A surface that mixes exposed hydrophobic side chains with carboxylates poses a double problem: a binder has to cover the nonpolar groups while leaving the charges either solvated or paired. The target here, an HTH marR-type domain-containing protein, presents such a surface across strands, loops and part of a helix.

Target sequence: MADENVLRSIGVIARALDSIANIEFKQFDLTRGQYLYLVRVCEHPGIIQERLIEMIKVDRTSASRVIQKLEKNGFIMRQADEVNKKIKHIFPTDKGQRIYPQIKRENDYSTTVALQGLSSAQIKTVTQLLTKMSANVSADWEGVKKGQPRQY

The starting design is a helical minibinder of 63 residues: MDEEEEIKYLALYLKLLLKQRGYKVPIKELKKVVREYKAKGIPHPNMYDMVKALVDFWKELNQ

Structure prediction before any mutation:
């Protein structure tokens, strides 16, 4: 068979987990990708919109659209900063907070399945390696966004 | 997060939750409520649980 590189495996895992999340969270009227925003807001109540965008690593227009939809659907709410009205603080609503335990339970179970058969040492190692790889890709992505040419 | 930043975030959160419940309260007043409540030293597992307790505390103060 053809050699499989690590990036192909990461892609398969990400797509499979996203598909599962879409099925599991359809009952809450959450679409693909939206649950990631809600999770971050529940874990960081008051997060400013710019910080949330940085955490998710998506373009501003796409992020703004998702945030607006989550607010319209009643999962989050935004409050202007008391001093700088251009800054928006994002909080979960009662609705958003009520479904968070179910999202966390699904995520924890998916983590268990993904790590099945790995030792504690292997889990620590793969976490460290993926953290490094994420940093490398994020740095490259930032350069590409700013129009910096890549050296092929 | 330092204590003053936490008080700010809790007060903003409290303001939003009270607004959802039909109350409009100035942020300055809510910061005082947050400080008074925090002085009680009651532990909460997260900010959401604390702000829900703050809603009840605010209602008690305004009976």
């Amino acid at each position: 068979m053809a050699d499989e590189n690590v990036l192909r495996s990461i892609g398969v895992i990400a797509r499979a987990l996203d598909s599962i999340a879409n099925i599991e969270f359809k009952q809450f009227d959450l679409t693909r990708g939206q649950y990631l925003y809600l999770v971050r807001v529940c874990e960081h109540p008051g997060i400013i919109q710019e910080r949330l965008i940085e955490m998710i690593k998506v373009d501003r227009t796409s992020a703004s659209r998702v945030i607006q939809k989550l607010e319209k659907n009643g999962f989050i709410m935004r409050q202007a900063d008391e001093v700088n009205k251009k800054i928006k603080h994002i909080f979960p609503t009662d609705k958003g907070q009520r479904i968070y335990p179910q999202i966390k339970r699904e995520n924890d179970y998916s983590t268990t399945v993904a790590l099945q058969g790995l030792s504690s040492a292997q889990i620590k190692t793969v976490t460290q390696l993926l953290t490094k790889m994420s940093a490398n890709v994020s740095a490259d992505w930032e350069g590409v966004k700013k129009g910096q040419p890549r050296q092929y | 997060m330092d204590e003053e930043e936490e008080i700010k975030y809790l007060a903003l959160y409290l303001k939003l939750l009270l607004k959802q419940r039909g109350y409009k309260v100035p942020i300055k007043e809510l910061k005082k409520v947050v400080r008074e409540y925090k002085a009680k030293g009651i532990p909460h597992p997260n900010m959401y649980d604390m702000v829900k307790a703050l809603v009840d505390f605010w209602k008690e103060l305004n009976q």

Nothing here is measured in a laboratory: structures and effects alike are computed predictions.

Binder helix 1 lies across target M77, H89, F91 and P92, while helix 3 reaches target P45, D94 and Q97. Basic side chains from all three binder helices pair with target D81, E82 and D94. Each mutant is made from, and compared with, the best design so far, called the reference.

## Mutant 1: Y48Q

For the Y48Q mutant, the predicted affinity declines. Binder Y48, on helix 3, hydrogen-bonds to target D94 and rests against both D94 and Q97. Glutamine keeps only the Q97 contact, and binder Y13 also loses touch with target M77. The shorter side chain probably cannot reach the carboxylate.

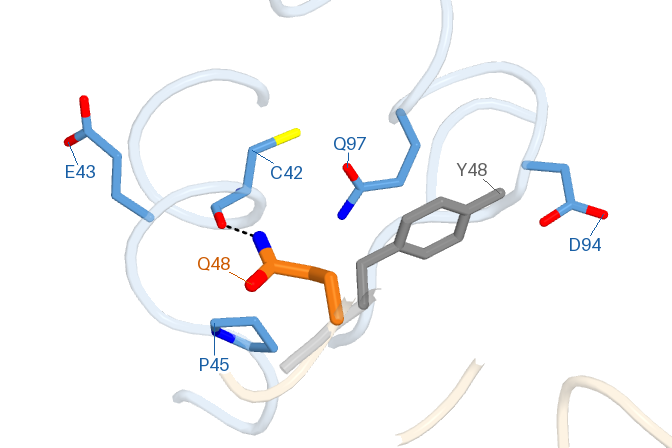
Y48Q near target P45, D94 and Q97, with the old side chain in gray, the new one in orange and target residues in blue. Throughout, dashed lines are the polar contacts of just the one model drawn; the text follows the consensus of the predictions, so the two can differ.

## Mutant 2: Y48F

With Y48F, the computed affinity for the target worsens sharply. Phenylalanine retains the ring but lacks the hydroxyl that can bond to target D94. The mutant cannot be placed reliably on the target, so its contacts are unknown, but the ring alone appears insufficient.

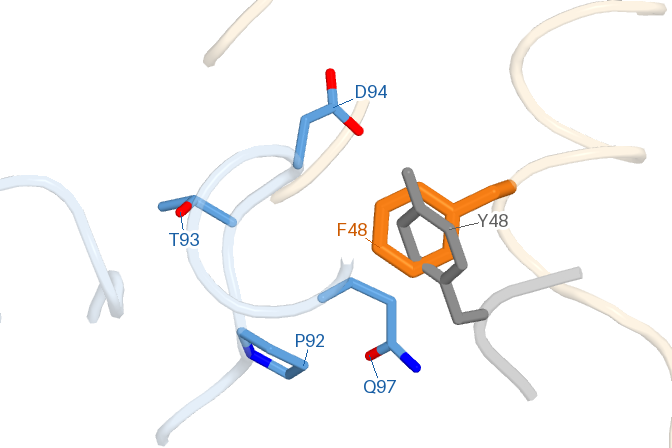
Y48F laid onto the earlier design's pose, beside target P92, T93, D94 and Q97.

## Mutant 3: K31Y

K31Y is predicted to strengthen binding and becomes the reference. Binder K31, on helix 2, forms a salt bridge with target E82, whereas tyrosine makes no lasting target contact. Instead, binder K15 pairs with E82 and binder I27 settles against it. The benefit may therefore be indirect, arising from a rearrangement around this acidic loop.

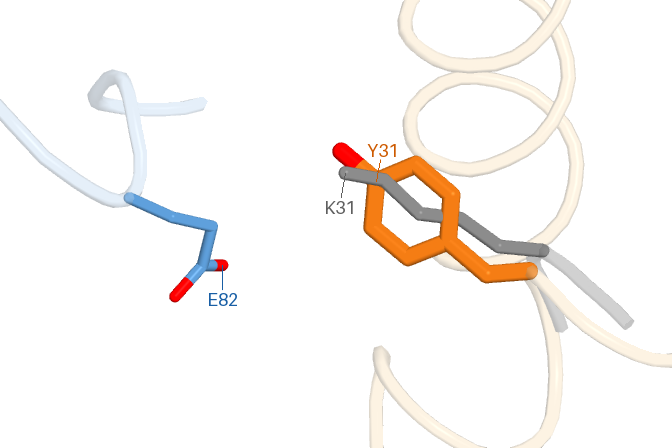
K31Y beside target E82.

## Mutant 4: L16A

L16A is favorable for modelled binding and is carried forward with K31Y. Binder L16, on helix 1, touches target M77, Q79 and F91, while alanine reaches only M77. Binder K15 also exchanges its salt bridge to target E82 for contact with Q79. A smaller side chain may let the helix sit more comfortably on the strands, even though it touches less of them.

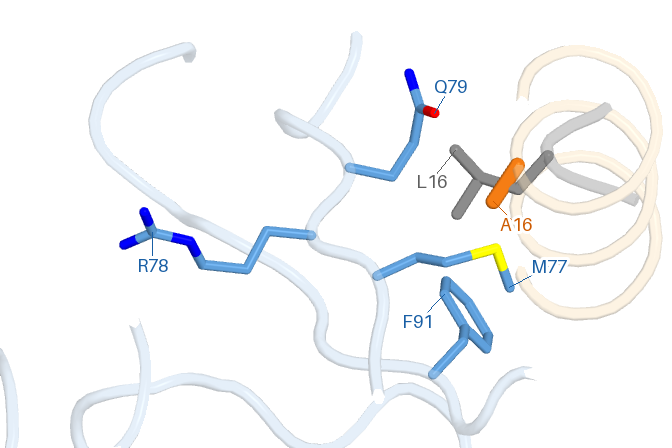
L16A facing target M77, R78, Q79 and F91.

## Mutant 5: Y31K

For the Y31K mutant, the predicted affinity declines steeply. Restoring lysine, now alongside binder A16, leaves no dependable bound arrangement. Because the tyrosine has no stable target contact to lose, direct contacts do not explain the drop.

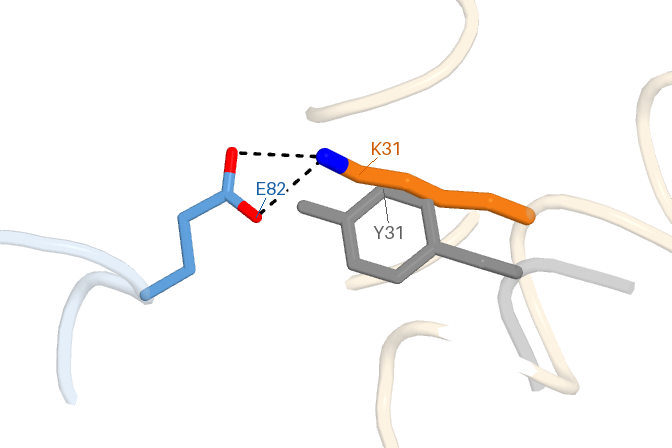
Y31K near target E82.

## Mutant 6: Q20L

With Q20L, the computed affinity is about maintained, and the reference stays. Binder Q20, on helix 1, lies against target M77 and T93. Leucine keeps only M77, while binder Y48 gains packing against target D94. Extra hydrophobicity at this position seems to offer little.

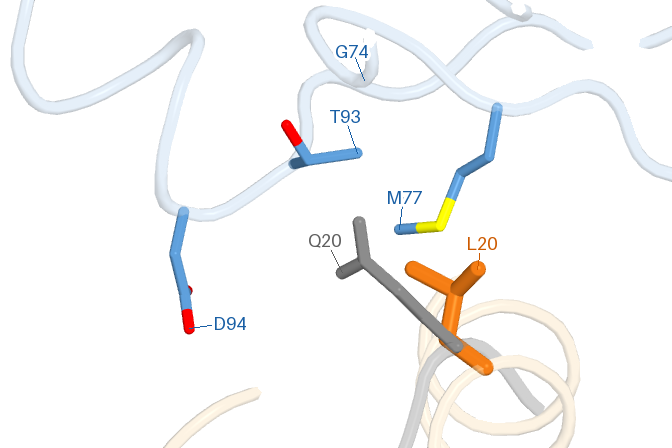
Q20L among target G74, M77, T93 and D94.

## Mutant 7: K8Y

K8Y is predicted to weaken binding greatly. Binder K8, on helix 1, forms a salt bridge with target D81. Tyrosine instead hydrogen-bonds to D81 and to the backbone of target E82, against which it also rests. Elsewhere, binder K15 pairs with E82, binder A16 reaches target Q79, and binder Y48 trades its hydrogen bond to target D94 for simple packing. The new contacts apparently cannot repay the lost ion pair and hydrogen bond.

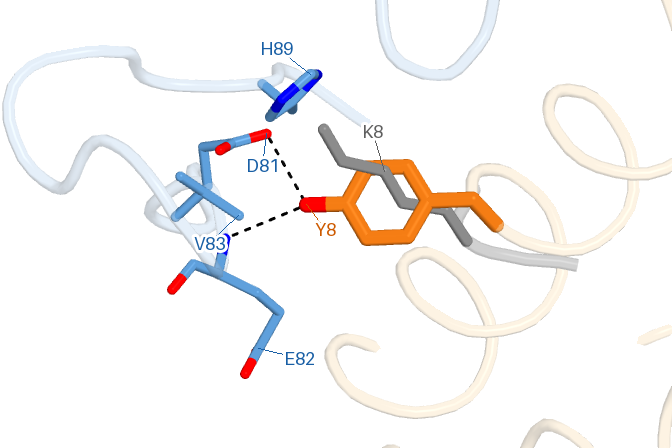
K8Y beside target D81, E82, V83 and H89.

## Mutant 8: M47S

M47S is unfavorable for modelled binding. At this helix 3 position, both methionine and serine only graze target P45. The differences lie further away: binder K8 loses its salt bridge to target D81, and binder Y9 shifts from target H89 to P45. Methionine may help to position helix 1 through packing within the binder.

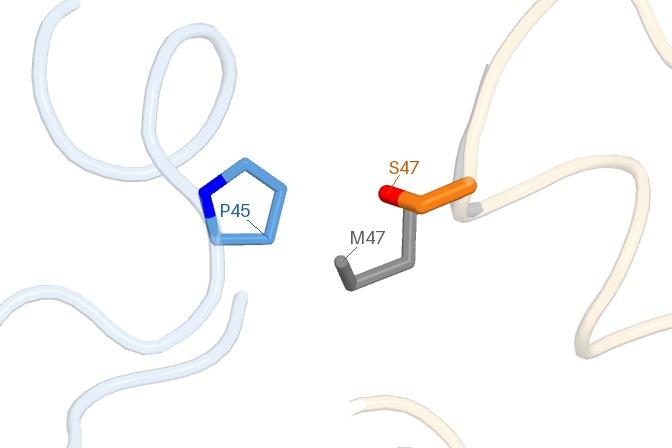
M47S near target P45.

## Mutant 9: Y48N

For the Y48N mutant, the predicted affinity declines. Asparagine keeps the contact with target Q97 but hydrogen-bonds to the backbone of target C42 in place of the D94 side chain. Binder Y13 also loses its hydrogen bond to the backbone of target P92. The new bond seems a poor substitute for those given up.

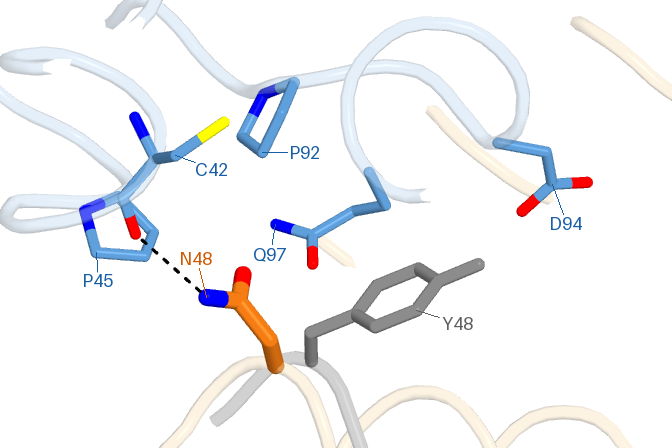
Y48N among target C42, P45, P92, D94 and Q97.

## Mutant 10: Y13M

With Y13M, the computed affinity worsens severely. Binder Y13, on helix 1, nestles among target P45, M77, F91 and P92 and hydrogen-bonds to the P92 backbone. With methionine, no trustworthy complex emerges. A flexible thioether presumably replaces neither the flat ring nor its hydrogen-bond donor.

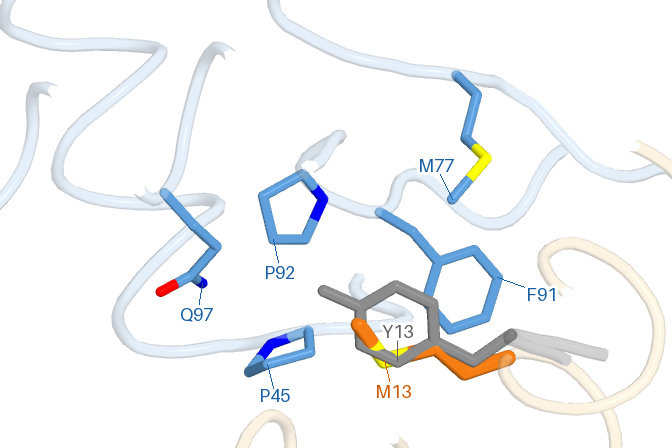
Y13M amid target P45, M77, F91 and P92.

## Mutant 11: Y13W

Y13W is predicted to weaken binding greatly, and the binder's placement is again uncertain. Tryptophan is aromatic and can donate a hydrogen bond, but it is bulkier and holds its donor elsewhere. Taken with Y13M, this suggests that the site around target P92 selects for the particular shape and reach of tyrosine.

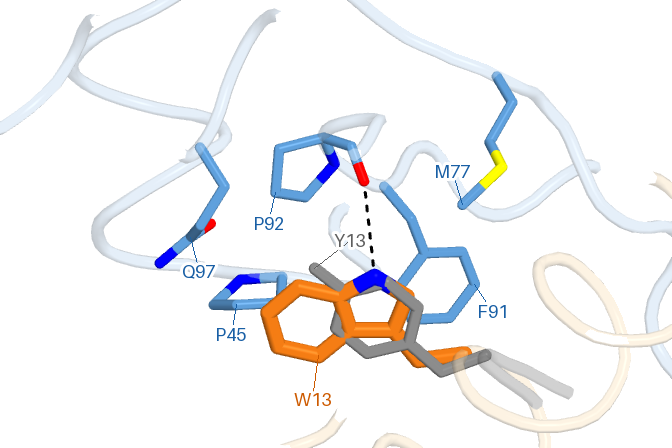
Y13W amid target P45, M77, F91 and P92.

## Mutant 12: Y48K

Y48K is strongly unfavorable for modelled binding. Lysine still touches target Q97, but the hydrogen bond to target D94 disappears and no salt bridge replaces it. A nearby opposite charge is thus no guarantee of an ion pair. Along with the glutamine, phenylalanine and asparagine mutants, this points to a need for a hydroxyl held toward D94 by a rigid ring.

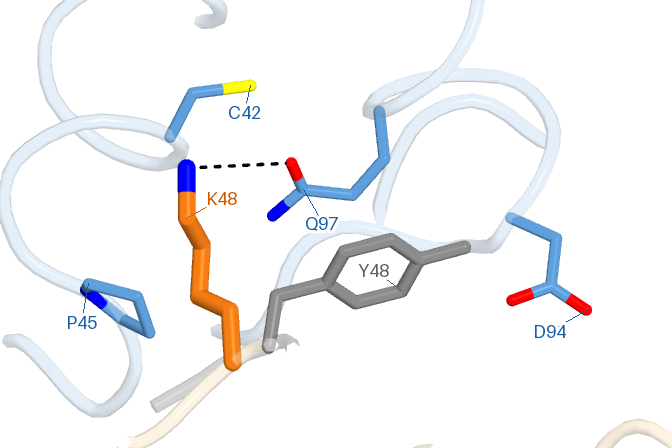
Y48K near target C42, P45, D94 and Q97.

## Mutant 13: L17M

For the L17M mutant, the predicted affinity improves, and the mutation joins K31Y+L16A in the reference. Both leucine and methionine at this helix 1 position lie against target M77, so the contacts do not account for the gain. An unbranched, more flexible chain may simply fit that surface better.

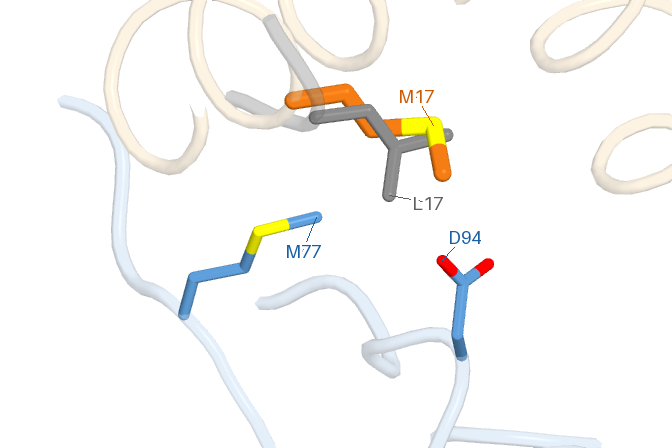
L17M beside target M77 and D94.

## Mutant 14: Y31K alongside M17

With Y31K, the computed affinity is now about maintained, and the reference keeps tyrosine. Binder Y31 only brushes target E82, whereas lysine forms a salt bridge with it. The same mutation is very costly in mutant 5, which differs only in having binder L17. The preference at position 31 therefore depends on context, perhaps because a better seated helix 1 tolerates more change.

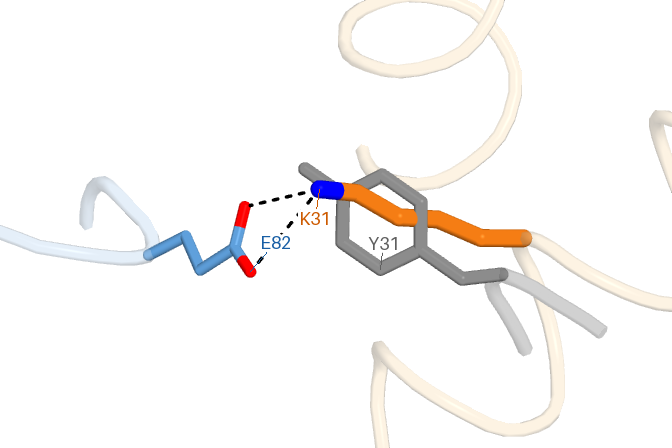
Y31K beside target E82.

## Mutant 15: R21P

R21P is predicted to weaken binding greatly. Binder R21, on helix 1, forms a salt bridge with target D94, while proline has no persistent target contact. Binder Q20 also leaves target M77, although binder K15 gains an ion pair with target E82. Proline removes both the charge and a backbone NH, so lost pairing and helix distortion may each contribute.

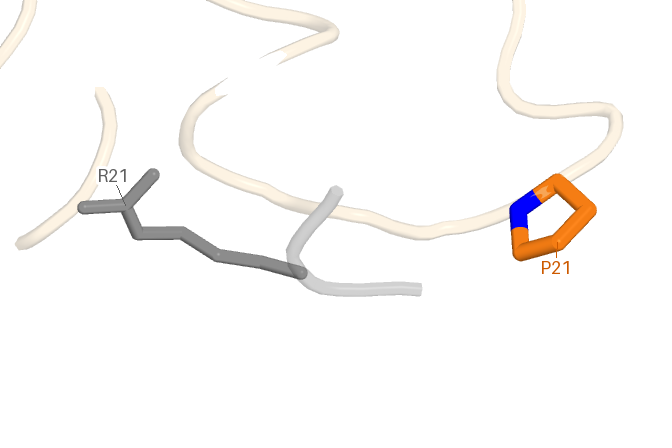
R21P with the old binder laid onto the new pose, where no target residue is close enough to be drawn.

## Mutant 16: K15L

K15L is roughly neutral for modelled binding and is not retained. Either side chain at this helix 1 position rests on target Q79. In this reference, lysine probably contributes through its hydrocarbon stem, which leucine can imitate.

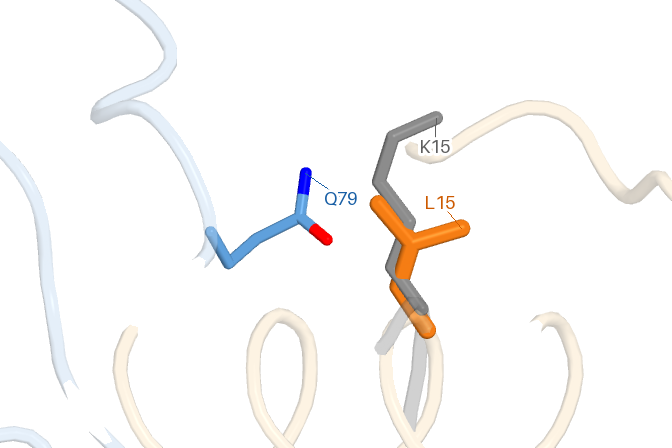
K15L against target Q79.

## Mutant 17: Y9R

For the Y9R mutant, the predicted affinity holds about steady, leaving the reference unchanged. Binder Y9, on helix 1, covers target G46 and H89. Arginine keeps G46, loses H89 and adds a hydrogen bond to the backbone of target P45. The polar gain may offset the lost packing.

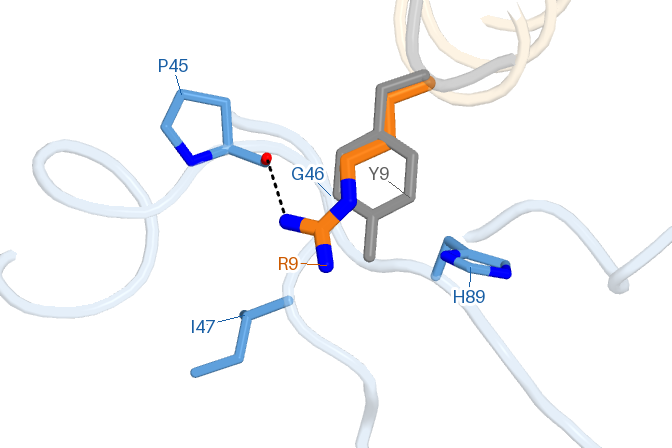
Y9R among target P45, G46, I47 and H89.

## Mutant 18: K52H

With K52H, the computed affinity is essentially maintained, and the mutation is not kept. Binder K52, on helix 3, makes only glancing contact with target D94. Histidine hydrogen-bonds to it, while binder Q20 loses contact with target M77. An added hydrogen bond often yields little when it displaces one to water, which may be the case here.

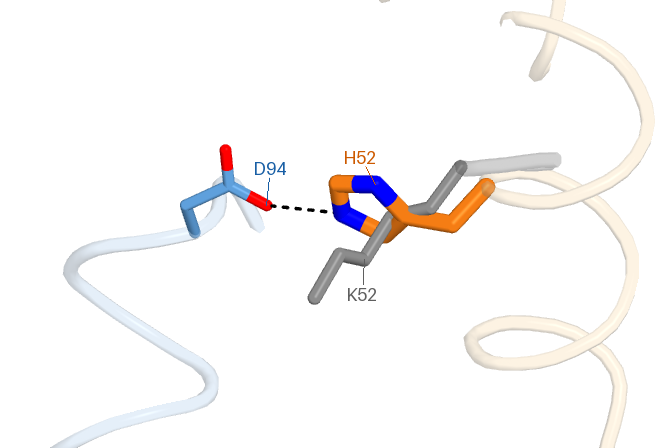
K52H beside target D94.

## The resulting complex

The best design overall is mutant 13, which carries K31Y+L16A+L17M and is predicted to bind far better than the start, with a confidently modelled interface.

Final sequence: MDEEEEIKYLALYLKAMLKQRGYKVPIKELYKVVREYKAKGIPHPNMYDMVKALVDFWKELNQ

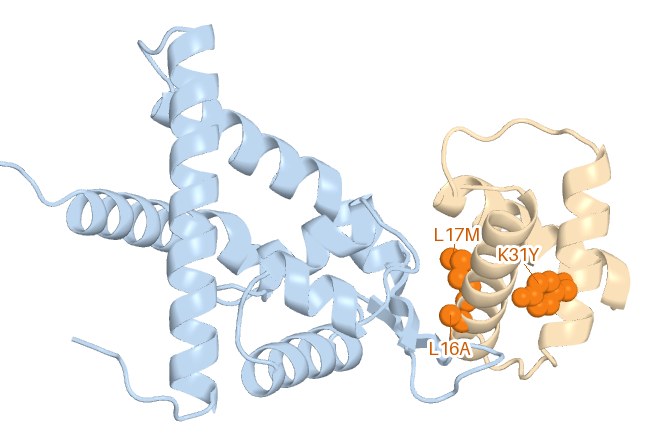
The whole final complex, with the target in pale blue, the binder in pale orange and the side chains that differ from the start as orange spheres.

## What the target asks of a binder

The predictions favor two binder tyrosines that combine packing with a directed hydrogen bond. Y13 sits among target P45, M77, F91 and P92 and bonds to the P92 backbone, while Y48 lies against target Q97 and bonds to D94. Every replacement tried at either position weakens predicted binding, including the aromatic ones.

Along helix 1, the predictions favor basic residues at binder positions 8 and 21, paired with target D81 and D94. Between them, alanine at 16 and methionine at 17 suit target M77 better than leucines do. Binder L12 covers target Q79, H89 and F91, though no mutant tests it. Methionine at binder position 47 and, depending on context, tyrosine at 31 appear to help indirectly. Binder positions 9, 15, 20 and 52 each tolerate the one alternative tried.

The changes to avoid, on these predictions, are replacing either anchoring tyrosine, exchanging the charge at binder position 8 for an aromatic ring, placing proline at 21, and shrinking 47 to serine.